The surface this antibody Fv covers is a patch of strands, loops and short helical stretches on an FeS cluster biogenesis domain-containing protein from Bacillaceae. It combines aromatic side chains, glycine-rich loops and an acidic edge.

Target: MKLEISQEAAQWYKEELELQANQSLRLFVRYGGVGGLQPGFSLAVKPEQPKEPLTQTSKEEITFYIEEEDSWYFDGHDLTVKYDASLDEPSFDYNETA

Starting design: VH: EVQLVQSGGGLVKPGGSLRLSCAASGITLEDYGFSWVRQAPGKGLEWVSVISVGGITLYADSVKGRFTISRDNSKNTLYLQMNSLRAEDTAVYYCARTLLNEYGTTSMDYWGQGTLVTVSS VL: DIQMTQSPSSLSASVGDRVTITCRASQSIDDWLNWYQQKPGKAPKLLIYAASNLQSGVPSRFSGSGSETEFTLTISSLHPDDFATYYCQQLWDANSLTFGQGTKVEIK

Modelled complex:
Amino acid sequence: MKLEISQEAAQWYKEELELQANQSLRLFVRYGGVGGLQPGFSLAVKPEQPKEPLTQTSKEEITFYIEEEDSWYFDGHDLTVKYDASLDEPSFDYNETA
Amino acid sequence: EVQLVQSGGGLVKPGGSLRLSCAASGITLEDYGFSWVRQAPGKGLEWVSVISVGGITLYADSVKGRFTISRDNSKNTLYLQMNSLRAEDTAVYYCARTLLNEYGTTSMDYWGQGTLVTVSS
Amino acid sequence: DIQMTQSPSSLSASVGDRVTITCRASQSIDDWLNWYQQKPGKAPKLLIYAASNLQSGVPSRFSGSGSETEFTLTISSLHPDDFATYYCQQLWDANSLTFGQGTKVEIK
Repeated sequence: MKLEISQEAAQWYKEELELQANQSLRLFVRYGGVGGLQPGFSLAVKPEQPKEPLTQTSKEEITFYIEEEDSWYFDGHDLTVKYDASLDEPSFDYNETA
Repeated sequence: EVQLVQSGGGLVKPGGSLRLSCAASGITLEDYGFSWVRQAPGKGLEWVSVISVGGITLYADSVKGRFTISRDNSKNTLYLQMNSLRAEDTAVYYCARTLLNEYGTTSMDYWGQGTLVTVSS
Repeated sequence: DIQMTQSPSSLSASVGDRVTITCRASQSIDDWLNWYQQKPGKAPKLLIYAASNLQSGVPSRFSGSGSETEFTLTISSLHPDDFATYYCQQLWDANSLTFGQGTKVEIK
């Protein structure tokens, strides 16, 4: 499972959440929401230190990561986090792992 | 009228097994998520497991590897298979519909009547 | 796991009293919090979803407020039917849908 994030999306999170250099941002799974990869679930983000990361990437001096306990959500997909300029917010693109 | 009717509880020795049943009427079980929630005597509510509308199963750490949530859509029935039972599993077990509404908000809005499981030597 | 701590653990009140119950989350959960009522020997009943939305069929004397880490359930004027135990629950972490420990409301 691969995690990628665009510079624009990373900058948006850094500013919106007032993150400092070397902080970590977890992408995690909630029970609820709309538009998620798995029916009934959705992704959200929170500042949190990694415990057992499945995958991680660094952008804008922030570590973005997914924990091993959330691996079930991705079910053979990779995640690309992009910036949606029309909504002024990040968007999640799920792509089958090649 | 929506009803969740539970069965399958009882007394079992440590290390034993039980299967709890939760039969739904007035709703199609396949269309919703469902949870098991337990309550030890004199204690609060503890979430045990959920099966999502898409069939994803999740478990509390205290029961992982020992309990299995499942459903049989032809019988409109939810199950909890409990193996390697321990004294601390003694509780009333409830099944509950885990509803996702049109706004993406989740709640447990229908509950079964509860089934007592006693794990004692 | 997200820990949900309710206060008080119990309280005594009279019919007609205003009752306020607090639930605190160990981390921000936005408004992803539900309230349930449970009477002895009965299954829980949903009262409030998404912190502040009244479930259909629940009397308007019940209300919920709060966000992030601190939430309240208020009963504006206590009725005899309201003597019960109340639980909050978070759904913010899909891997652990934890409840608070409960608040028992007893007749004075």

All structures and binding effects here are computational predictions, with no experimental measurements behind them. Numbering runs sequentially along each chain. Antibody residues are labelled heavy-chain or light-chain, and unlabelled residues belong to the target. Each candidate is made from, and compared with, the working design, the best so far.

The first candidate combines heavy-chain S52T, L100F and G104A. The original serine packs against target Phe41, the leucine against Gly32 and Gly40, and the glycine forms a backbone hydrogen bond with Gly33. It scores below the starting design. The threonine keeps Phe41, but the phenylalanine shifts to Tyr31 and the alanine makes no steady contact. Losing hold of the glycine-rich loops may be the cost.

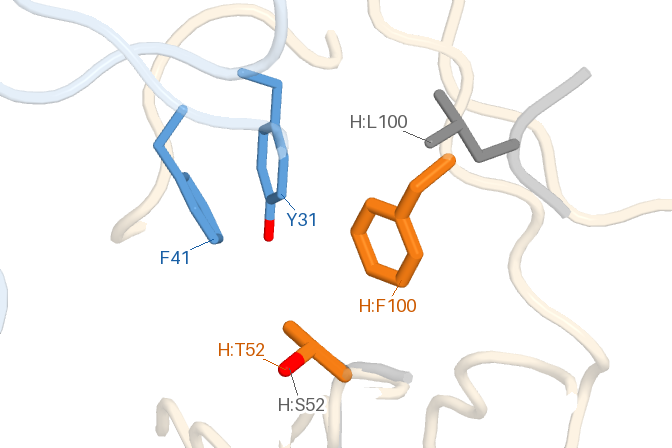
Heavy-chain L100F and S52T near target Tyr31 and Phe41, with the old binder laid onto the new pose, old side chains gray, new ones orange and target residues blue. Here and below, any dashes link polar atoms that lie close in one sampled model; the description keeps to bonds found in a majority of the models.

Next come heavy-chain G54N, at a glycine grazing Pro39, and light-chain N95I, at an asparagine hydrogen-bonded to Asp70 and Trp72. The modelled interaction gets much weaker, and no reliable pose emerges. Isoleucine's side chain cannot make those bonds, though either substitution could be responsible.

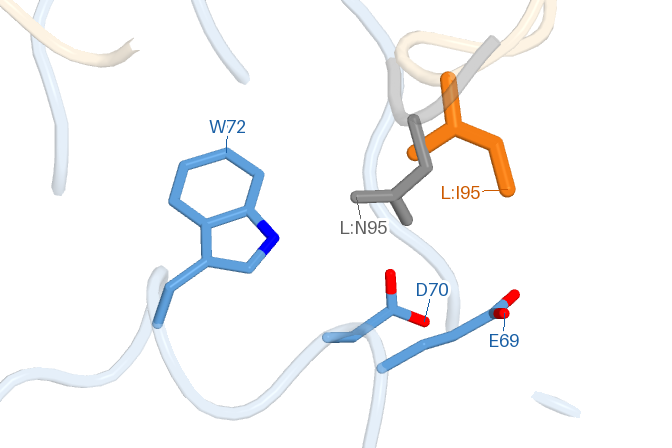
Light-chain N95I with target Glu69, Asp70 and Trp72.

Light-chain D31N neutralizes an aspartate with no steady target contact. This candidate scores below the working design. The asparagine makes no steady contact either, yet heavy-chain Thr106 and light-chain Leu91 lose their hydrogen bonds to the Tyr31 backbone, suggesting an indirect effect on loop positioning.

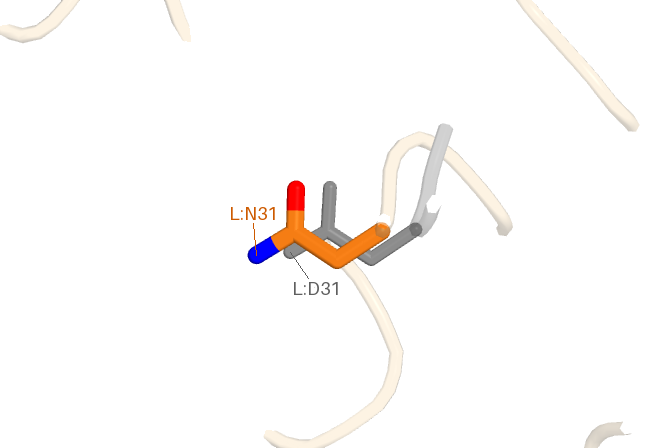
Light-chain D31N, with no target residue close enough to draw.

Heavy-chain I56L alters a residue resting on Phe41 and Trp72, while light-chain N95D replaces the partner of Asp70 and Trp72. The result is expected to be a much weaker binder. The leucine keeps both aromatic contacts and adds Gln38, but the aspartate loses the hydrogen bonds and sits near Asp70. Repulsion between like charges is a plausible cause.

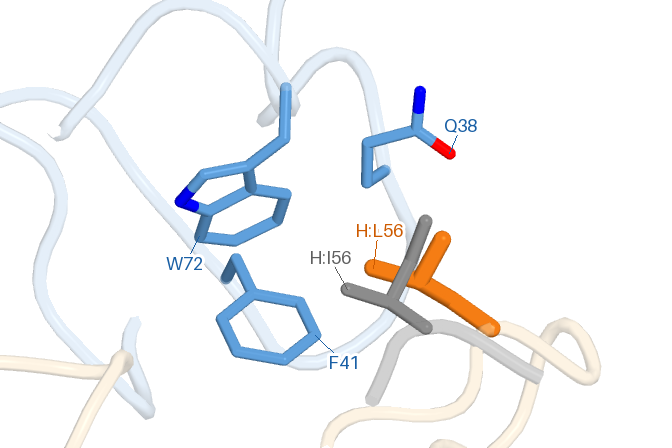
Heavy-chain I56L with target Gln38, Phe41 and Trp72.

Heavy-chain G54K, beside Pro39, is paired with light-chain W32Y, whose tryptophan lies against Arg30, Tyr31 and Gly32. The pair scores far below the working design. With no dependable pose, the cause is uncertain: lysine may crowd its loop, or tyrosine may cover too little surface.

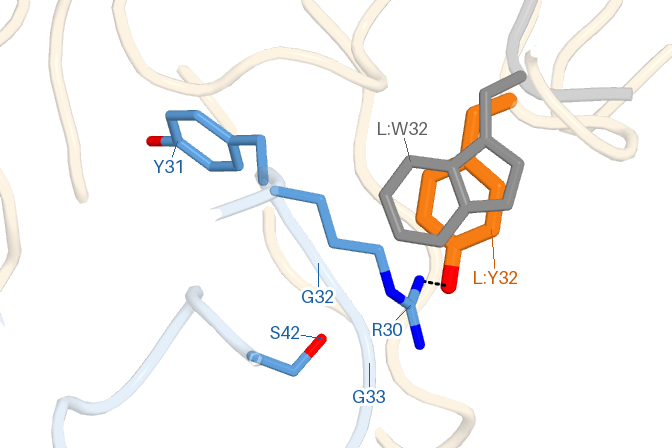
Light-chain W32Y with target Arg30, Tyr31, Gly32, Gly33 and Ser42.

Heavy-chain S52T returns at the Phe41 contact, now with light-chain L97Y at a leucine touching Tyr31. The modelled interaction weakens greatly, and the pose is unresolved. Both replacements add bulk, which these sites may not accommodate.

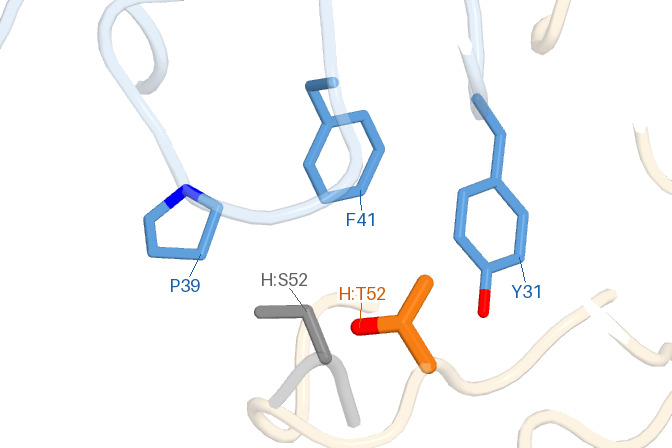
Heavy-chain S52T with target Tyr31, Pro39 and Phe41.

Heavy-chain S52Q lengthens that same serine against Phe41, with no other change. It is expected to be a weaker binder. The glutamine hydrogen-bonds to Tyr31 but leaves Phe41, while heavy-chain Val53 loses Pro39, heavy-chain Leu100 loses Gly32, and heavy-chain Thr106 loses its bond to Tyr31. The new bond apparently does not repay the disturbance.

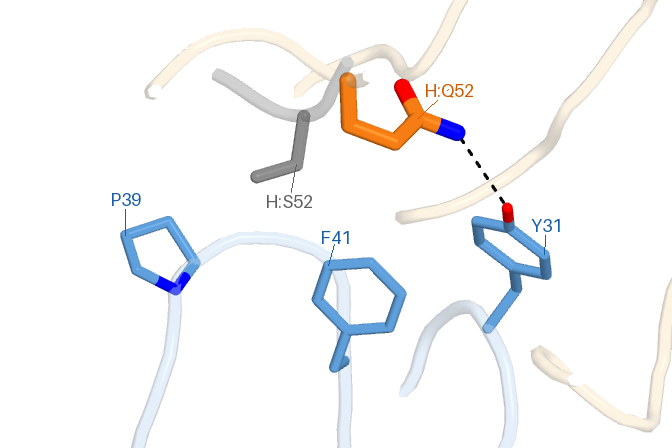
Heavy-chain S52Q with target Tyr31, Pro39 and Phe41.

Heavy-chain G33L and G54A replace glycines that brush Tyr31 and Pro39, respectively, and light-chain W92F replaces a tryptophan spanning Phe28, Arg30 and Ala44. Together they score below the working design. The leucine reaches Tyr31 and Phe41, but heavy-chain Val50, Thr98 and Ile56 each lose a contact with one of those rings, suggesting displacement. The alanine only skims Gln38, and the phenylalanine retains just Phe28.

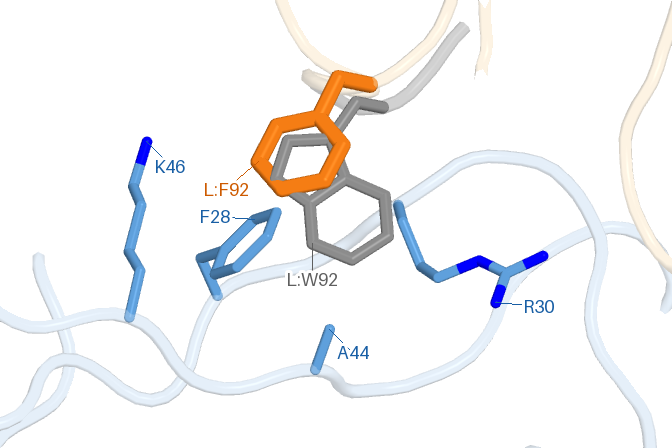
Light-chain W92F with target Phe28, Arg30, Ala44 and Lys46.

Heavy-chain L58F puts a ring where leucine meets Phe41 and Trp72. The modelled interaction becomes much weaker. Both contacts persist, but light-chain Ala94 loses Trp72, and hydrogen bonds from light-chain Gln27 to Lys46 and light-chain Leu91 to Tyr31 disappear. The larger side chain probably pushes the light chain out of register.

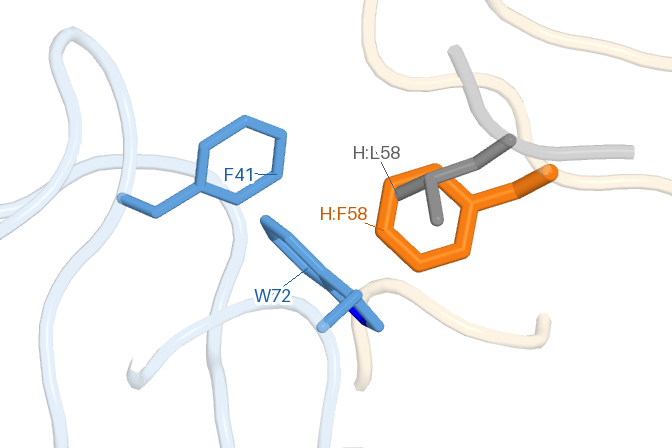
Heavy-chain L58F with target Phe41 and Trp72.

Heavy-chain T98V changes a threonine packed against Tyr31, and light-chain D30E extends an aspartate lacking steady contact. This candidate scores above the working design, and both substitutions are carried forward. The valine stays on Tyr31, light-chain Leu91 gains packing there, and the glutamate just reaches Arg30. A more hydrophobic neighbour for the ring could help, as could attraction to the arginine.

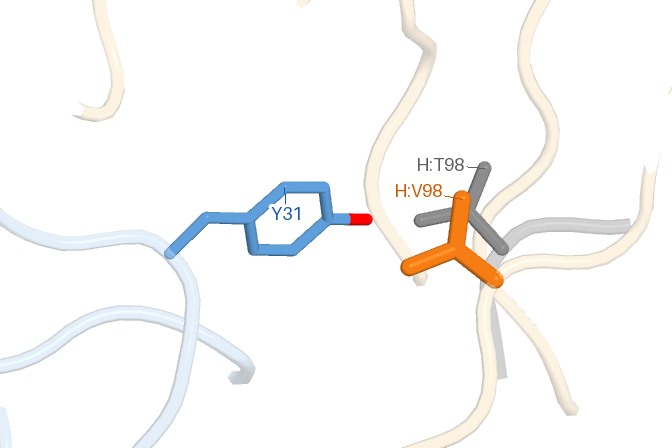
Heavy-chain T98V with target Tyr31.

Heavy-chain I56H, heavy-chain G104D and light-chain N95Y alter the packing on Phe41 and Trp72, the backbone bond to Gly33, and the bonds to Asp70 and Trp72, respectively. The combination is expected to be a much weaker binder. All those contacts survive, and the aspartate and tyrosine add more, but light-chain Leu91 lets go of Tyr31. Extra contacts at the edges may come at the centre's expense.

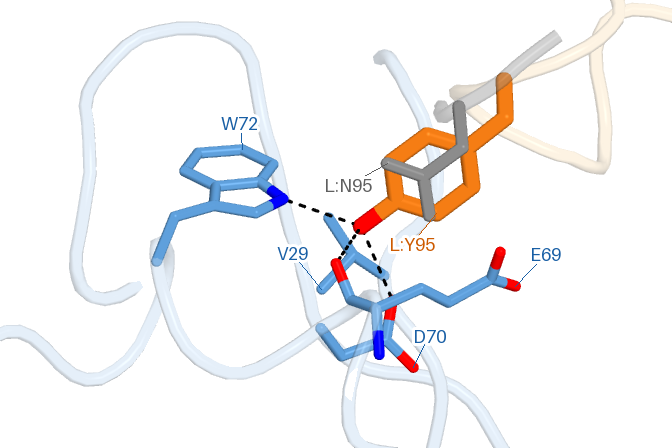
Light-chain N95Y with target Val29, Glu69, Asp70 and Trp72.

Light-chain L91V and L97Y replace two leucines packed on Tyr31, the first also bonded to it backbone to backbone. The candidate scores far below the working design. The new tyrosine still touches Tyr31, but the valine has no steady contact. The bulky ring may shift the loop, although its effect is not isolated.

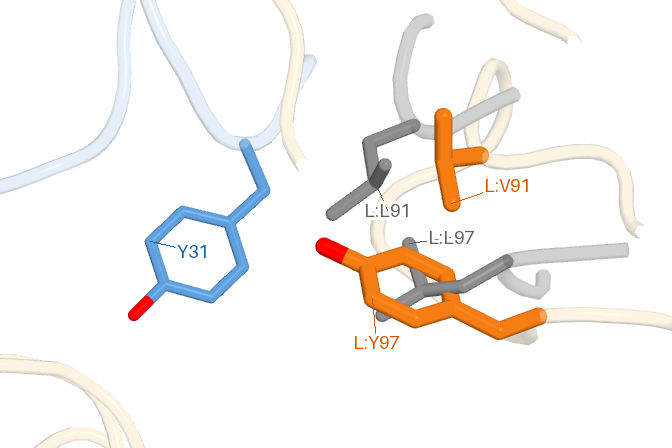
Light-chain L91V and L97Y with target Tyr31.

Light-chain L91T changes the first of those Tyr31-facing leucines alone. The modelled interaction gets stronger, and the substitution joins the working design. Threonine keeps the backbone bond while giving up the packing, so contacts do not explain the gain. Its similarity in shape to valine does cast more suspicion on light-chain L97Y in the previous candidate.

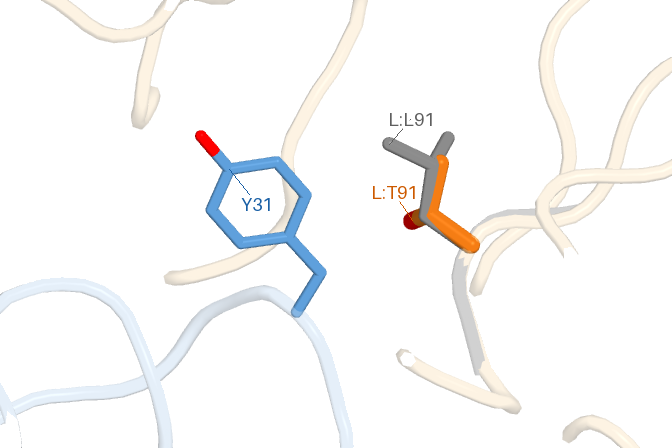
Light-chain L91T with target Tyr31.

Heavy-chain Y103T replaces a tyrosine without steady contact, heavy-chain T106S trims a threonine that packs on Tyr31 and bonds to its backbone, and light-chain W92Y changes a ring now resting on Phe28 and Arg30. The result is expected to be a stronger binder, and all three are kept. Each position's contacts are unchanged, while heavy-chain Leu100 trades Gly32 for Tyr31 and Gly40. Smaller side chains may let the loops settle, but none can be credited individually.

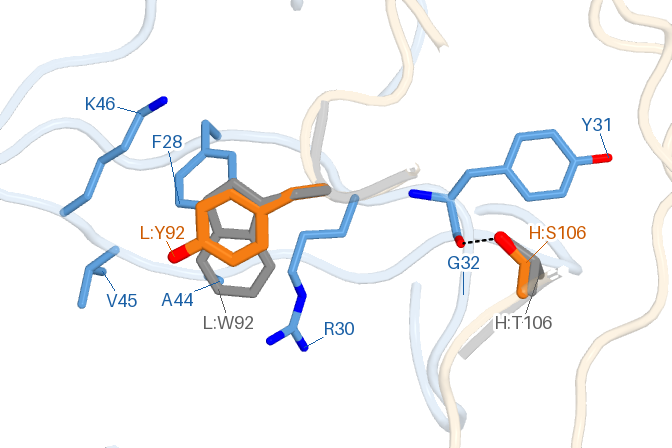
Light-chain W92Y and heavy-chain T106S with target Phe28, Arg30, Tyr31, Gly32, Ala44, Val45 and Lys46.

Heavy-chain V53I and I56R change residues packed on Pro39 and on Phe41 and Trp72, respectively. Light-chain N95T accompanies them, replacing the asparagine that touches Glu69 and bonds to Asp70 and Trp72. This candidate scores far below the working design. The arginine keeps its packing and bonds to Gln38, but the isoleucine leaves Pro39 and the threonine merely rests on Trp72. The lost hydrogen bonds probably contribute.

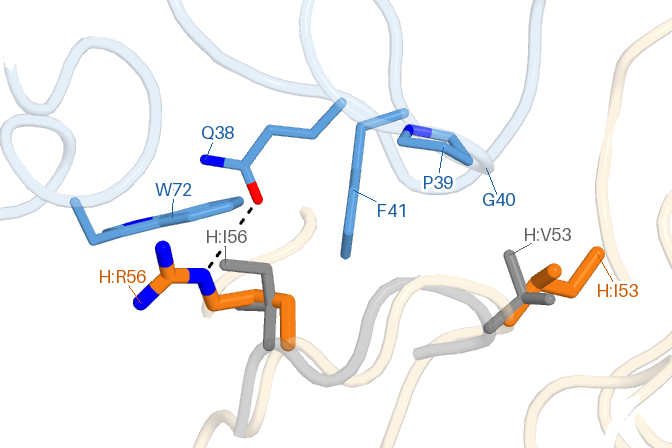
Heavy-chain I56R and V53I with target Gln38, Pro39, Gly40, Phe41 and Trp72.

The best design overall carries heavy-chain T98V, Y103T and T106S with light-chain D30E, L91T and W92Y. It scores far above the starting design, and its predicted interface is confident.

Final design: VH: EVQLVQSGGGLVKPGGSLRLSCAASGITLEDYGFSWVRQAPGKGLEWVSVISVGGITLYADSVKGRFTISRDNSKNTLYLQMNSLRAEDTAVYYCARVLLNETGTSSMDYWGQGTLVTVSS VL: DIQMTQSPSSLSASVGDRVTITCRASQSIEDWLNWYQQKPGKAPKLLIYAASNLQSGVPSRFSGSGSETEFTLTISSLHPDDFATYYCQQTYDANSLTFGQGTKVEIK

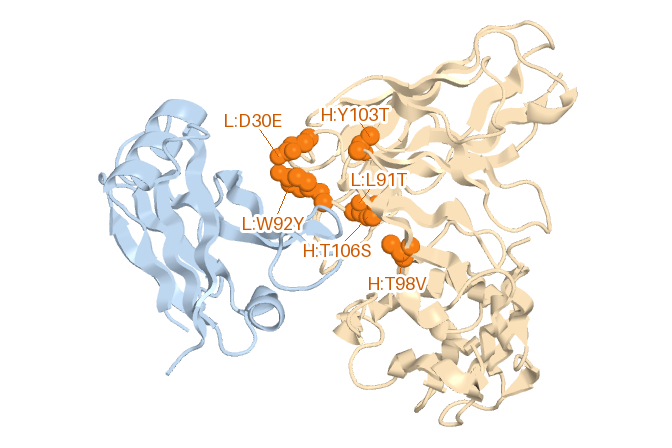
The final complex, with the target pale blue, the binder pale orange and side chains that differ from the start as orange spheres.

The predictions favor a close, uncrowded fit around target Tyr31. Its ring is surrounded by aliphatic side chains at heavy-chain 50, 98 and 100 and light-chain 94 and 97, and its backbone bonds to small polar residues, heavy-chain Ser106 and light-chain Thr91. Target Phe41 and Trp72 suit heavy-chain Ile56 and Leu58, with a small heavy-chain Ser52 beside Phe41. Aromatics at light-chain 32 and 92 cover Arg30, while heavy-chain Gly104 bonds to the Gly33 backbone. At the acidic edge, the predictions favor neutral light-chain Asn95, although every unsuccessful replacement came with other substitutions.

They argue against extra bulk at heavy-chain 52 and 58, against neutralizing light-chain Asp31 and, less certainly, against a ring at light-chain 97 or a negative charge beside target Asp70. Above all, they favor conservative substitutions that preserve the backbone hydrogen bonds to target Tyr31.